# Mutations in a minibinder directed at a fungal EthD domain

Target, an EthD domain-containing protein from leotiomyceta: MAATPSKPITTVVSYPSKDPKTGAPLTFNMEYYLSKHMPLIDKVWGKHNMLRWHIHQFPSPDPVTGEAPPYGVQTTIYWETVEDFKAAMADAGSAVTGKDVERFSNVWPVIWTGEVAGSEERGGVEENMKSFVYGEGGL

Starting binder, 74 residues: GREEYEALMAEVLRRVDAGEPFTQEDLDRIEEVFAEFQKESPTAMFKLAQENPDARRFLEALARLLAKKLGLSQ

The predicted pose of the binder on its target:
Amino acid sequence: MAATPSKPITTVVSYPSKDPKTGAPLTFNMEYYLSKHMPLIDKVWGKHNMLRWHIHQFPSPDPVTGEAPPYGVQTTIYWETVEDFKAAMADAGSAVTGKDVERFSNVWPVIWTGEVAGSEERGGVEENMKSFVYGEGGL
Amino acid sequence: GREEYEALMAEVLRRVDAGEPFTQEDLDRIEEVFAEFQKESPTAMFKLAQENPDARRFLEALARLLAKKLGLSQ
């Protein structure tokens, strides 16, 4: 019985390192993002089976290539089903989460959805991959 | 639908610009139309806000009008 629910859906929220319209370099308030914005996200979308999220911060310059990355911050949000994502977007609180972007970023993010095509966990998965459970002490 | 959403956007912006108050019934209707449109076009709010200044202003107005009602004021 492989009656797994429909594949998890992701939304990938990417903040360009420069505003594509103005060329302005990204300024991104990570402290507000983690301490205020993501708790707001949890409050609004947690009831819609948002499974988890994680945030990548891209050093500039890139530690391997020495180049400036095209994105400064990227958040991946995991939803149990596409219907859950649609319900979250239909929640009127999504107007509030959308408006909140201006509080931490001067550049509007690029957002796309994807399906998880595969994953694997091997021995030695870092504890810090699990360490920032949303809702910790409001910073 | 889309036509109803656009009509709502224009009306809300007009009333905000005029300083007209919104009743609880108004807010309930706004929430319903928003939800119906977003079910049909889940990413439309974000895409419209990216490209259209009036859509961005509408998002701002919705956030202010609904945040207190939804317990999301910050």

The site runs along a largely helical stretch of the target, from Phe85 to Glu102, and takes in loop residue Trp108 and strand residue Ile111. The binder meets it with helices 2, 3 and 4 and adjoining loops. All structures and changes in binding described here come from computation, not experiment. Every mutation is in the binder, and each variant is built on and compared with the incumbent, the best design so far.

## The loop at position 42 and helix 3

The first variant, p.Pro42Asn, replaces a loop proline that rests against target Phe85, Lys86 and Met89. Predicted affinity falls sharply relative to the starting design. No reliable bound arrangement emerges, perhaps because asparagine offers neither proline's nonpolar ring nor its backbone restraint just before helix 3.

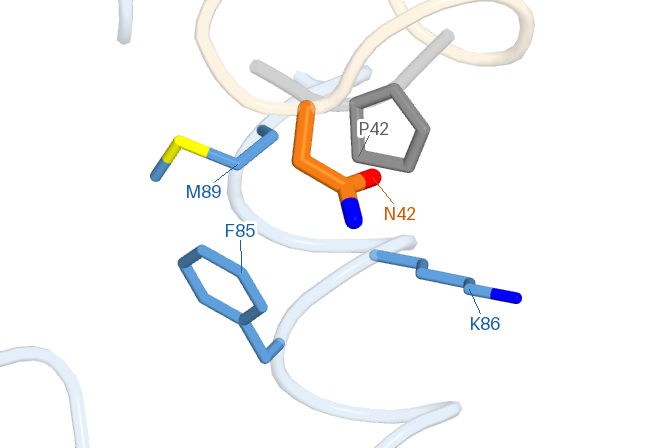
Binder p.Pro42Asn, with the old side chain gray, the new one orange, and target Phe85, Lys86 and Met89 blue. In every panel, a dashed line is a polar contact in that particular model; the text goes by what most predictions agree on, which may be fewer bonds.

In p.Glu51Arg, the original helix 3 glutamate only grazes target Lys21. The variant is predicted to engage the target about as strongly as the incumbent, which stays. Arginine makes no lasting contact, suggesting that this peripheral position contributes little.

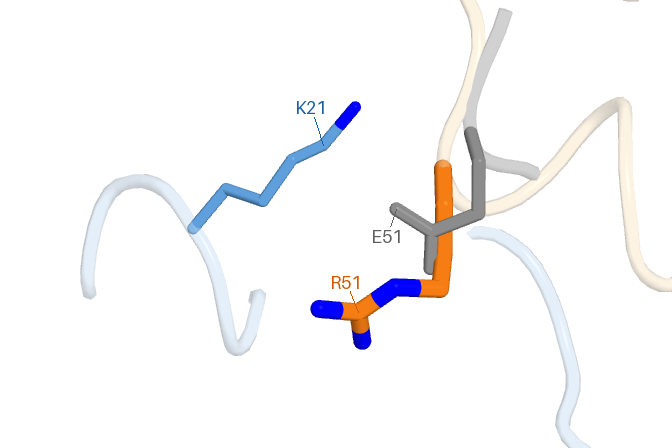
Binder p.Glu51Arg near target Lys21.

Variant p.Ala49Val+p.Ser73Asp alters an alanine lying against target Trp108 and a loop serine with no regular partner. Bearing these substitutions, the binder has essentially unchanged predicted affinity, and neither is kept. Valine still meets Trp108, while aspartate stays free. Binder Leu59 gains target Lys99 and binder Met45 loses target Ser94, shifts that may offset each other.

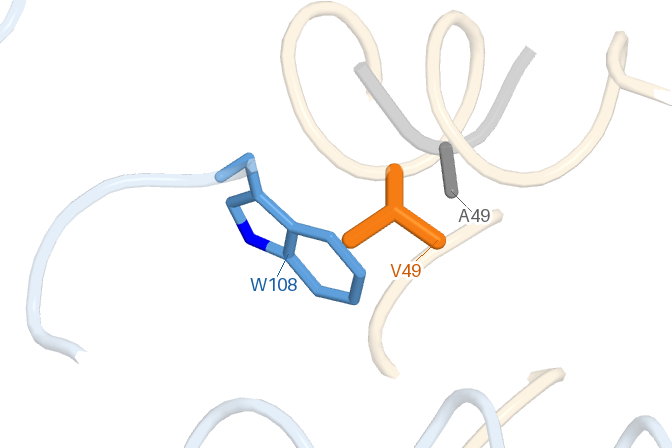
Binder p.Ala49Val beside target Trp108.

With p.Pro42Leu, the proline against target Phe85, Lys86 and Met89 becomes a larger nonpolar residue. The predicted interaction is far weaker than the incumbent's. The complex cannot be modelled with confidence, so hydrophobicity alone seems insufficient: proline's compact shape or rigidity probably matters.

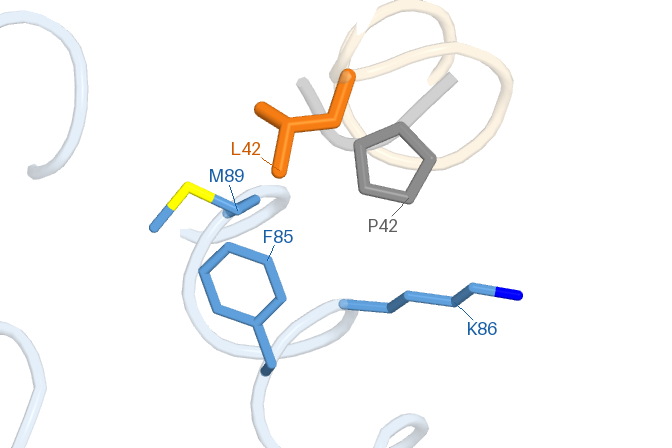
Binder p.Pro42Leu with target Phe85, Lys86 and Met89.

Variant p.Met45Val+p.Ala49Phe+p.Arg56Leu changes a methionine touching target Ser94 and two residues touching target Trp108. Computed affinity drops steeply. The binder finds no convincing placement. Phenylalanine might crowd the tryptophan, and leucine removes a charge nearby, but the three effects cannot be separated.

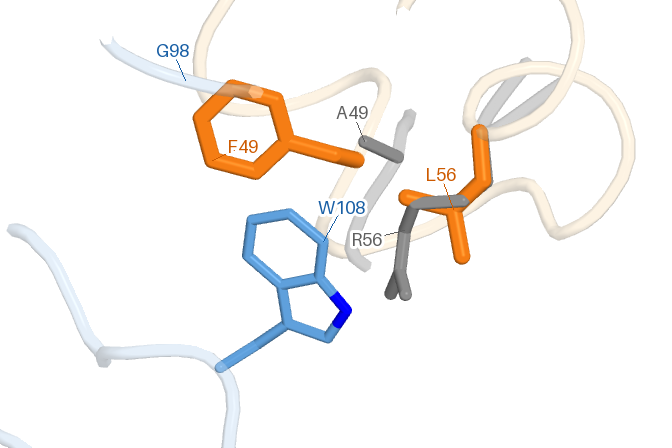
Binder p.Arg56Leu and p.Ala49Phe with target Gly98 and Trp108.

## Helix 4 and the surfaces around Lys99 and Trp108

In p.Lys47Arg+p.Glu60Asp, the lysine has no stable target contact, while the helix 4 glutamate lies against target Lys99 and near the like-charged Glu102. The variant is predicted to engage the target more strongly and becomes the incumbent. Asp60 forms a salt bridge with Lys99, though Glu102 remains close, and Arg47 finds no partner. The shorter acid plausibly positions its charge better, but neither mutation is tested alone.

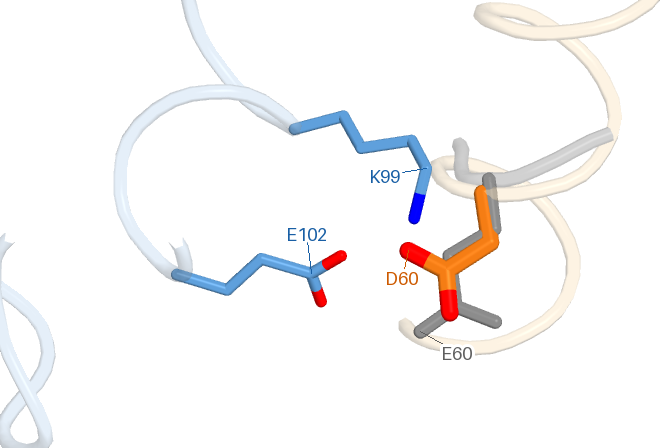
Binder p.Glu60Asp with target Lys99 and Glu102.

Variant p.Pro42Arg replaces the proline that now contacts target Phe85 and Met89. With this substitution, the binder is expected to bind much less strongly. No dependable complex results. Like asparagine and leucine, arginine lacks the constraining ring, and it also brings a long, charged chain to a nonpolar patch.

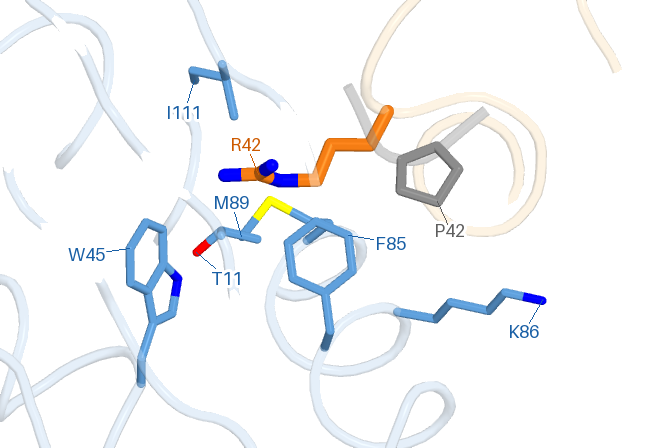
Binder p.Pro42Arg laid onto the incumbent's pose, with target residues including Phe85, Lys86 and Met89.

In p.Phe34Met+p.Glu51Asp+p.Leu66Ile, the phenylalanine covers target Ala90, Asp91, Ala92 and Ala95, while the glutamate and leucine brush target Lys21 and Ala92, respectively. The modelled interaction is weaker than the incumbent's. Asp51 gains a salt bridge to Lys21 and Ile66 reaches target Ala92 and Val96, but Met34 retains only Ala92. Packing elsewhere against target Ala90, Trp108 and Ile111 also thins. Losing the broad aromatic face may outweigh the gains.

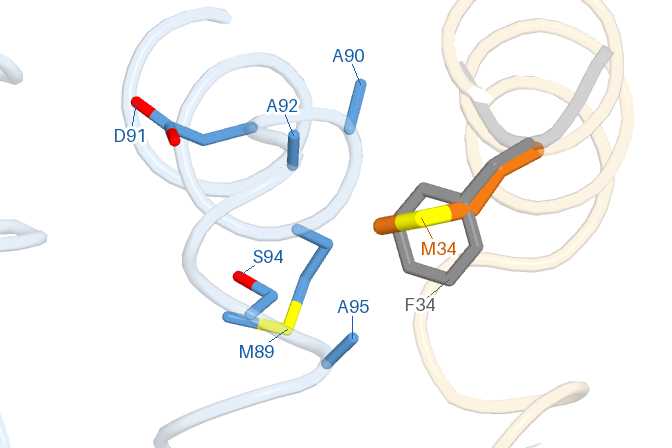
Binder p.Phe34Met with target Met89, Ala90, Asp91, Ala92, Ser94 and Ala95.

Variant p.Phe46Tyr adds a hydroxyl to the helix 3 ring that sits against target Gly98, Trp108 and Ile111. Predicted affinity rises, and the mutation is carried forward. Tyrosine keeps these neighbours and reaches target Pro109, probably filling the site more fully. Binder Thr43 gains target Ile111, binder Phe34 trades target Ala90 and Asp91 for Ser94, and binder Met45 draws back from Ser94.

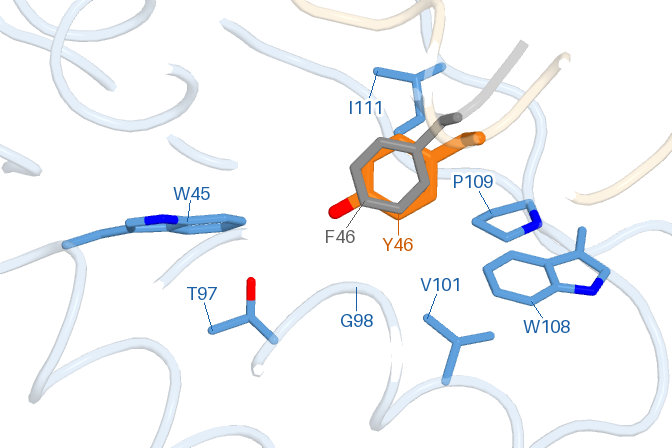
Binder p.Phe46Tyr among target residues including Gly98, Trp108, Pro109 and Ile111.

## Helix 2 and the surfaces around Ala92 and Phe85

Variant p.Glu31Phe+p.Phe34Gly+p.Pro42Asn alters a glutamate on target Ala92, the ring spanning target Ala92, Ser94 and Ala95, and the proline on target Phe85 and Met89. It is predicted to engage the target far less strongly than the incumbent. Its placement is uncertain. Asn42 was already damaging alone, and glycine probably compounds this by removing packing and loosening helix 2.

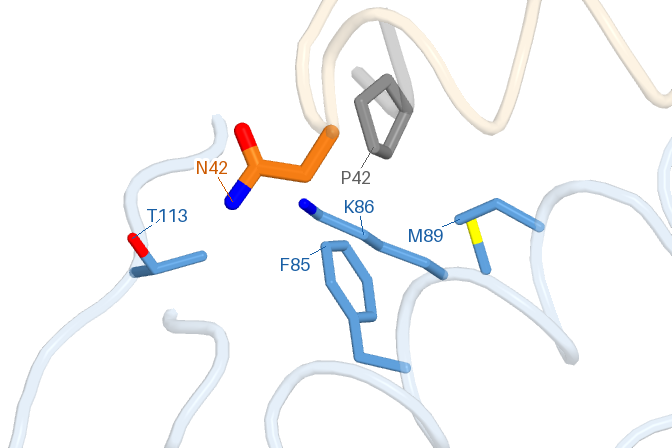
Binder p.Pro42Asn laid onto the incumbent's pose, with target Phe85, Lys86, Met89 and Thr113.

In p.Arg64Glu, the original helix 4 arginine has no persistent contact with the target. Bearing this charge reversal, the binder shows much weaker predicted binding. Glutamate makes no contact either. Binder Arg56 pairs with target Glu102 but nears the like-charged Lys99, and binder Tyr46, Ala49 and Leu59 lose target Pro109, Trp108 and Gly98, respectively. The effect appears indirect, and the contacts do not explain its size.

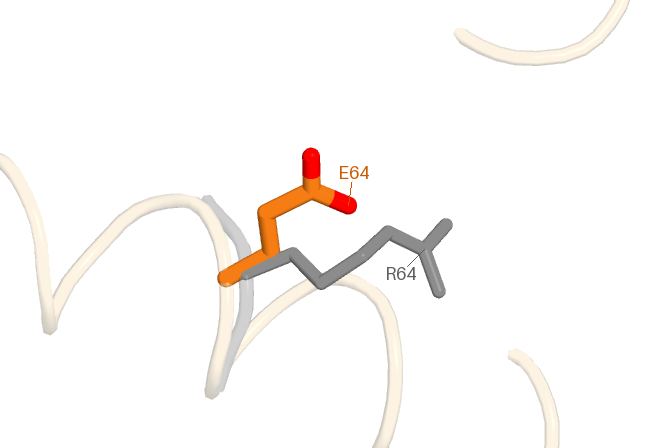
Binder p.Arg64Glu, with no target residue near enough to draw.

Variant p.Thr43Val replaces the hydroxyl of a threonine touching target Phe85 and Ile111 with a methyl group. Its predicted interaction is weaker than the incumbent's. Valine keeps both partners, binder Met45 regains target Ser94, and binder Arg47 meets target Trp112 and hydrogen-bonds to the Ile111 backbone. These contacts do not account for the decline; the hydroxyl may help stabilize the start of helix 3.

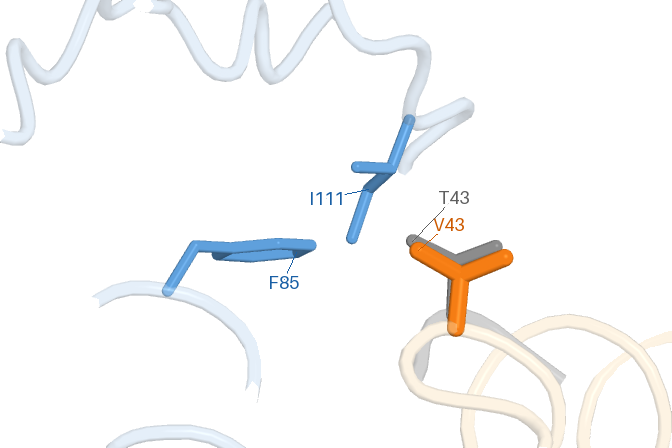
Binder p.Thr43Val with target Phe85 and Ile111.

In p.Ala35Trp+p.Lys39Gln+p.Ala49Met, the first two residues lie against target Ala90 and the third against target Trp108. Computed affinity decreases greatly. No trustworthy binding mode is found. Putting large side chains in place of two alanines could force the surfaces apart, although no single mutation can be blamed.

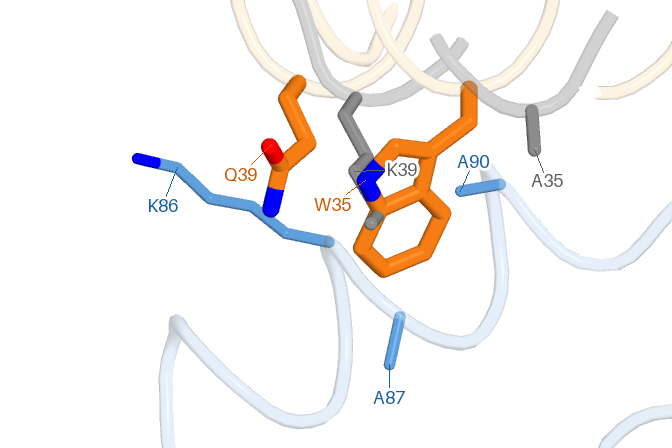
Binder p.Ala35Trp and p.Lys39Gln with target Lys86, Ala87 and Ala90.

Variant p.Ala49Leu+p.Leu70Ile changes residues contacting target Trp108 and Ala92, respectively. It is expected to engage the target less strongly than the incumbent. Both contacts persist and binder Leu66 settles against Ala92, but binder Gln50 leaves Trp108 and binder Gly71 loses a backbone hydrogen bond to target Lys43. Either new shape may displace its neighbours.

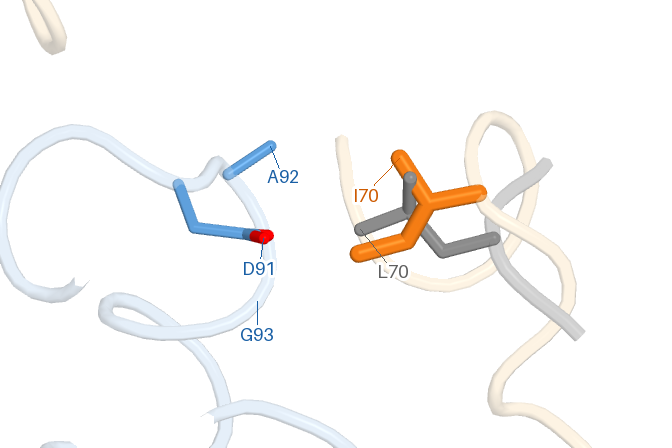
Binder p.Leu70Ile with target Asp91, Ala92 and Gly93.

## Helix 3 and its flanking contacts

In p.Met45Arg, the methionine only skims target Ser94 and Gly98. With this substitution, the binder is predicted to bind far less strongly. The model yields no credible complex. Sparse contacts can evidently mislead: this position may be too enclosed to accommodate a charge.

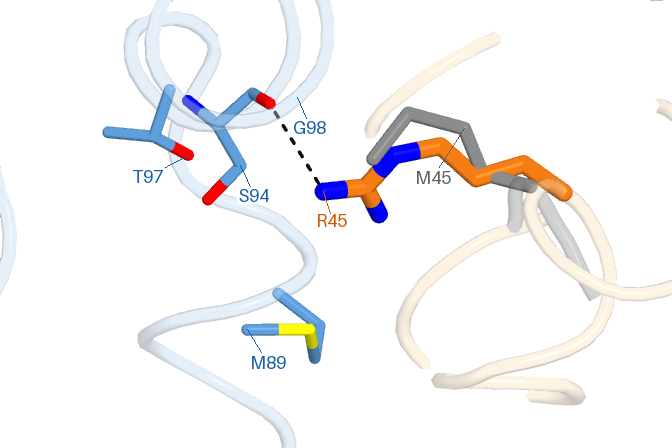
Binder p.Met45Arg with target Met89, Ser94, Thr97 and Gly98.

Variant p.Lys39Arg+p.Tyr46His+p.Leu66Glu alters the lysine on target Ala90, the tyrosine against target Gly98, Trp108, Pro109 and Ile111, and a leucine grazing target Ala92. The computed interaction is weaker than the incumbent's. His46 hydrogen-bonds to Trp108 and the Pro109 backbone but loses Gly98. Arg39 scarcely reaches Ala90, Glu66 meets Ala92, binder Phe34 shifts back toward target Ala90 and Asp91, and binder Thr43 leaves Ile111. The hydrogen bonds may not repay a smaller ring and an acid beside a nonpolar surface.

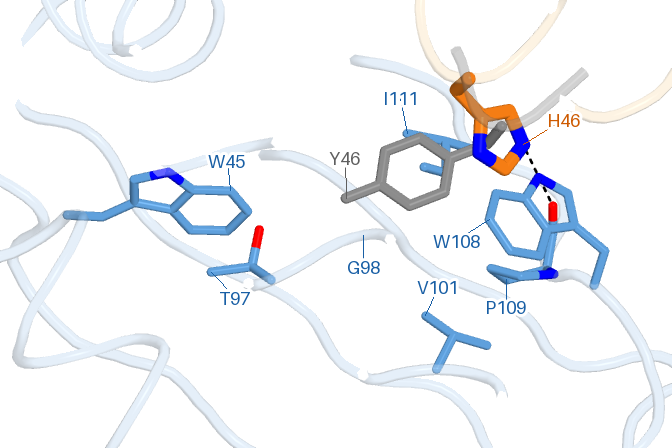
Binder p.Tyr46His among target residues including Gly98, Trp108, Pro109 and Ile111.

In p.Glu31Arg+p.Ala49Leu, the glutamate contacts target Ala92 and the alanine target Trp108. Predicted affinity falls far below the incumbent's. No well-defined complex remains. Leu49 previously allowed one alongside Ile70, which casts suspicion on the charge reversal at 31 without isolating it.

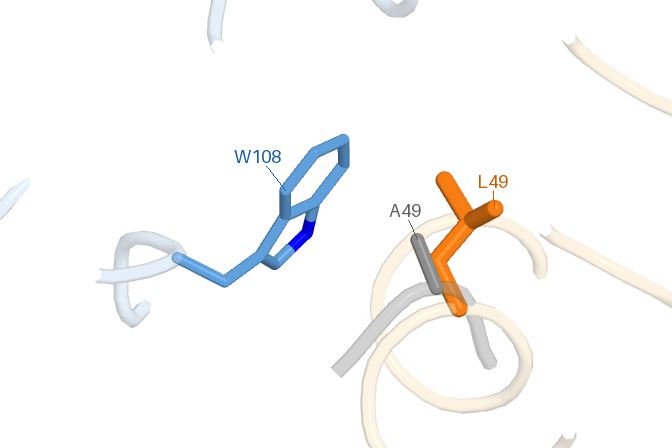
Binder p.Ala49Leu beside target Trp108.

Variant p.Ala10Glu+p.Ser41Asn+p.Ala49Val changes a helix 1 alanine and a loop serine, neither in regular contact with the target, and the alanine on target Trp108. It is predicted to engage the target more strongly and replaces the incumbent. Val49 keeps the Trp108 contact, Glu10 and Asn41 make none, and binder Leu59 loses target Gly98. The contacts leave the gain unexplained. Val49 was neutral in an earlier combination, so it cannot simply take the credit.

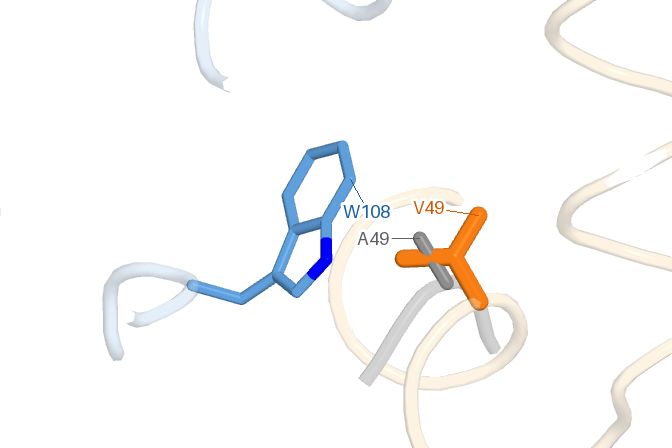
Binder p.Ala49Val against target Trp108.

## The interface as a whole

The best design carries p.Ala10Glu+p.Ser41Asn+p.Phe46Tyr+p.Lys47Arg+p.Ala49Val+p.Glu60Asp. It is predicted to bind far better than the starting binder, and its interface is modelled with confidence.

Its sequence: GREEYEALMEEVLRRVDAGEPFTQEDLDRIEEVFAEFQKENPTAMYRLVQENPDARRFLDALARLLAKKLGLSQ

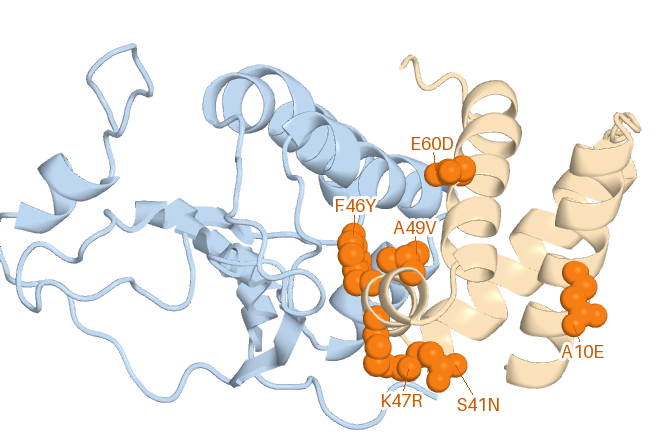
The final complex, with the target pale blue, the binder pale orange, and side chains that differ from the start as orange spheres.

The predictions favor a binder that covers this site with closely fitted, mostly nonpolar side chains. Proline at binder position 42 suits target Phe85 and Met89, and threonine does better than valine at 43. Tyrosine at 46, the only mutation predicted to improve binding on its own, spans target Gly98, Trp108, Pro109 and Ile111. Evidence from combined mutations supports phenylalanine at 34 over target Ala92, Ser94 and Ala95, alanine at 35 against target Ala90, and alanine or valine at 49 beside target Trp108. At the charged edge, the favored design pairs binder Asp60 with target Lys99 and binder Arg56 with target Glu102.

The predictions disfavor replacing binder Pro42, placing arginine at 45, or reversing the charge at 64. They also caution against bulk at 35 or 49 and replacement of Glu31, though these appear only in combinations. An added salt bridge or hydrogen bond is no guarantee of better predicted binding, particularly when aromatic packing is lost in the same variant.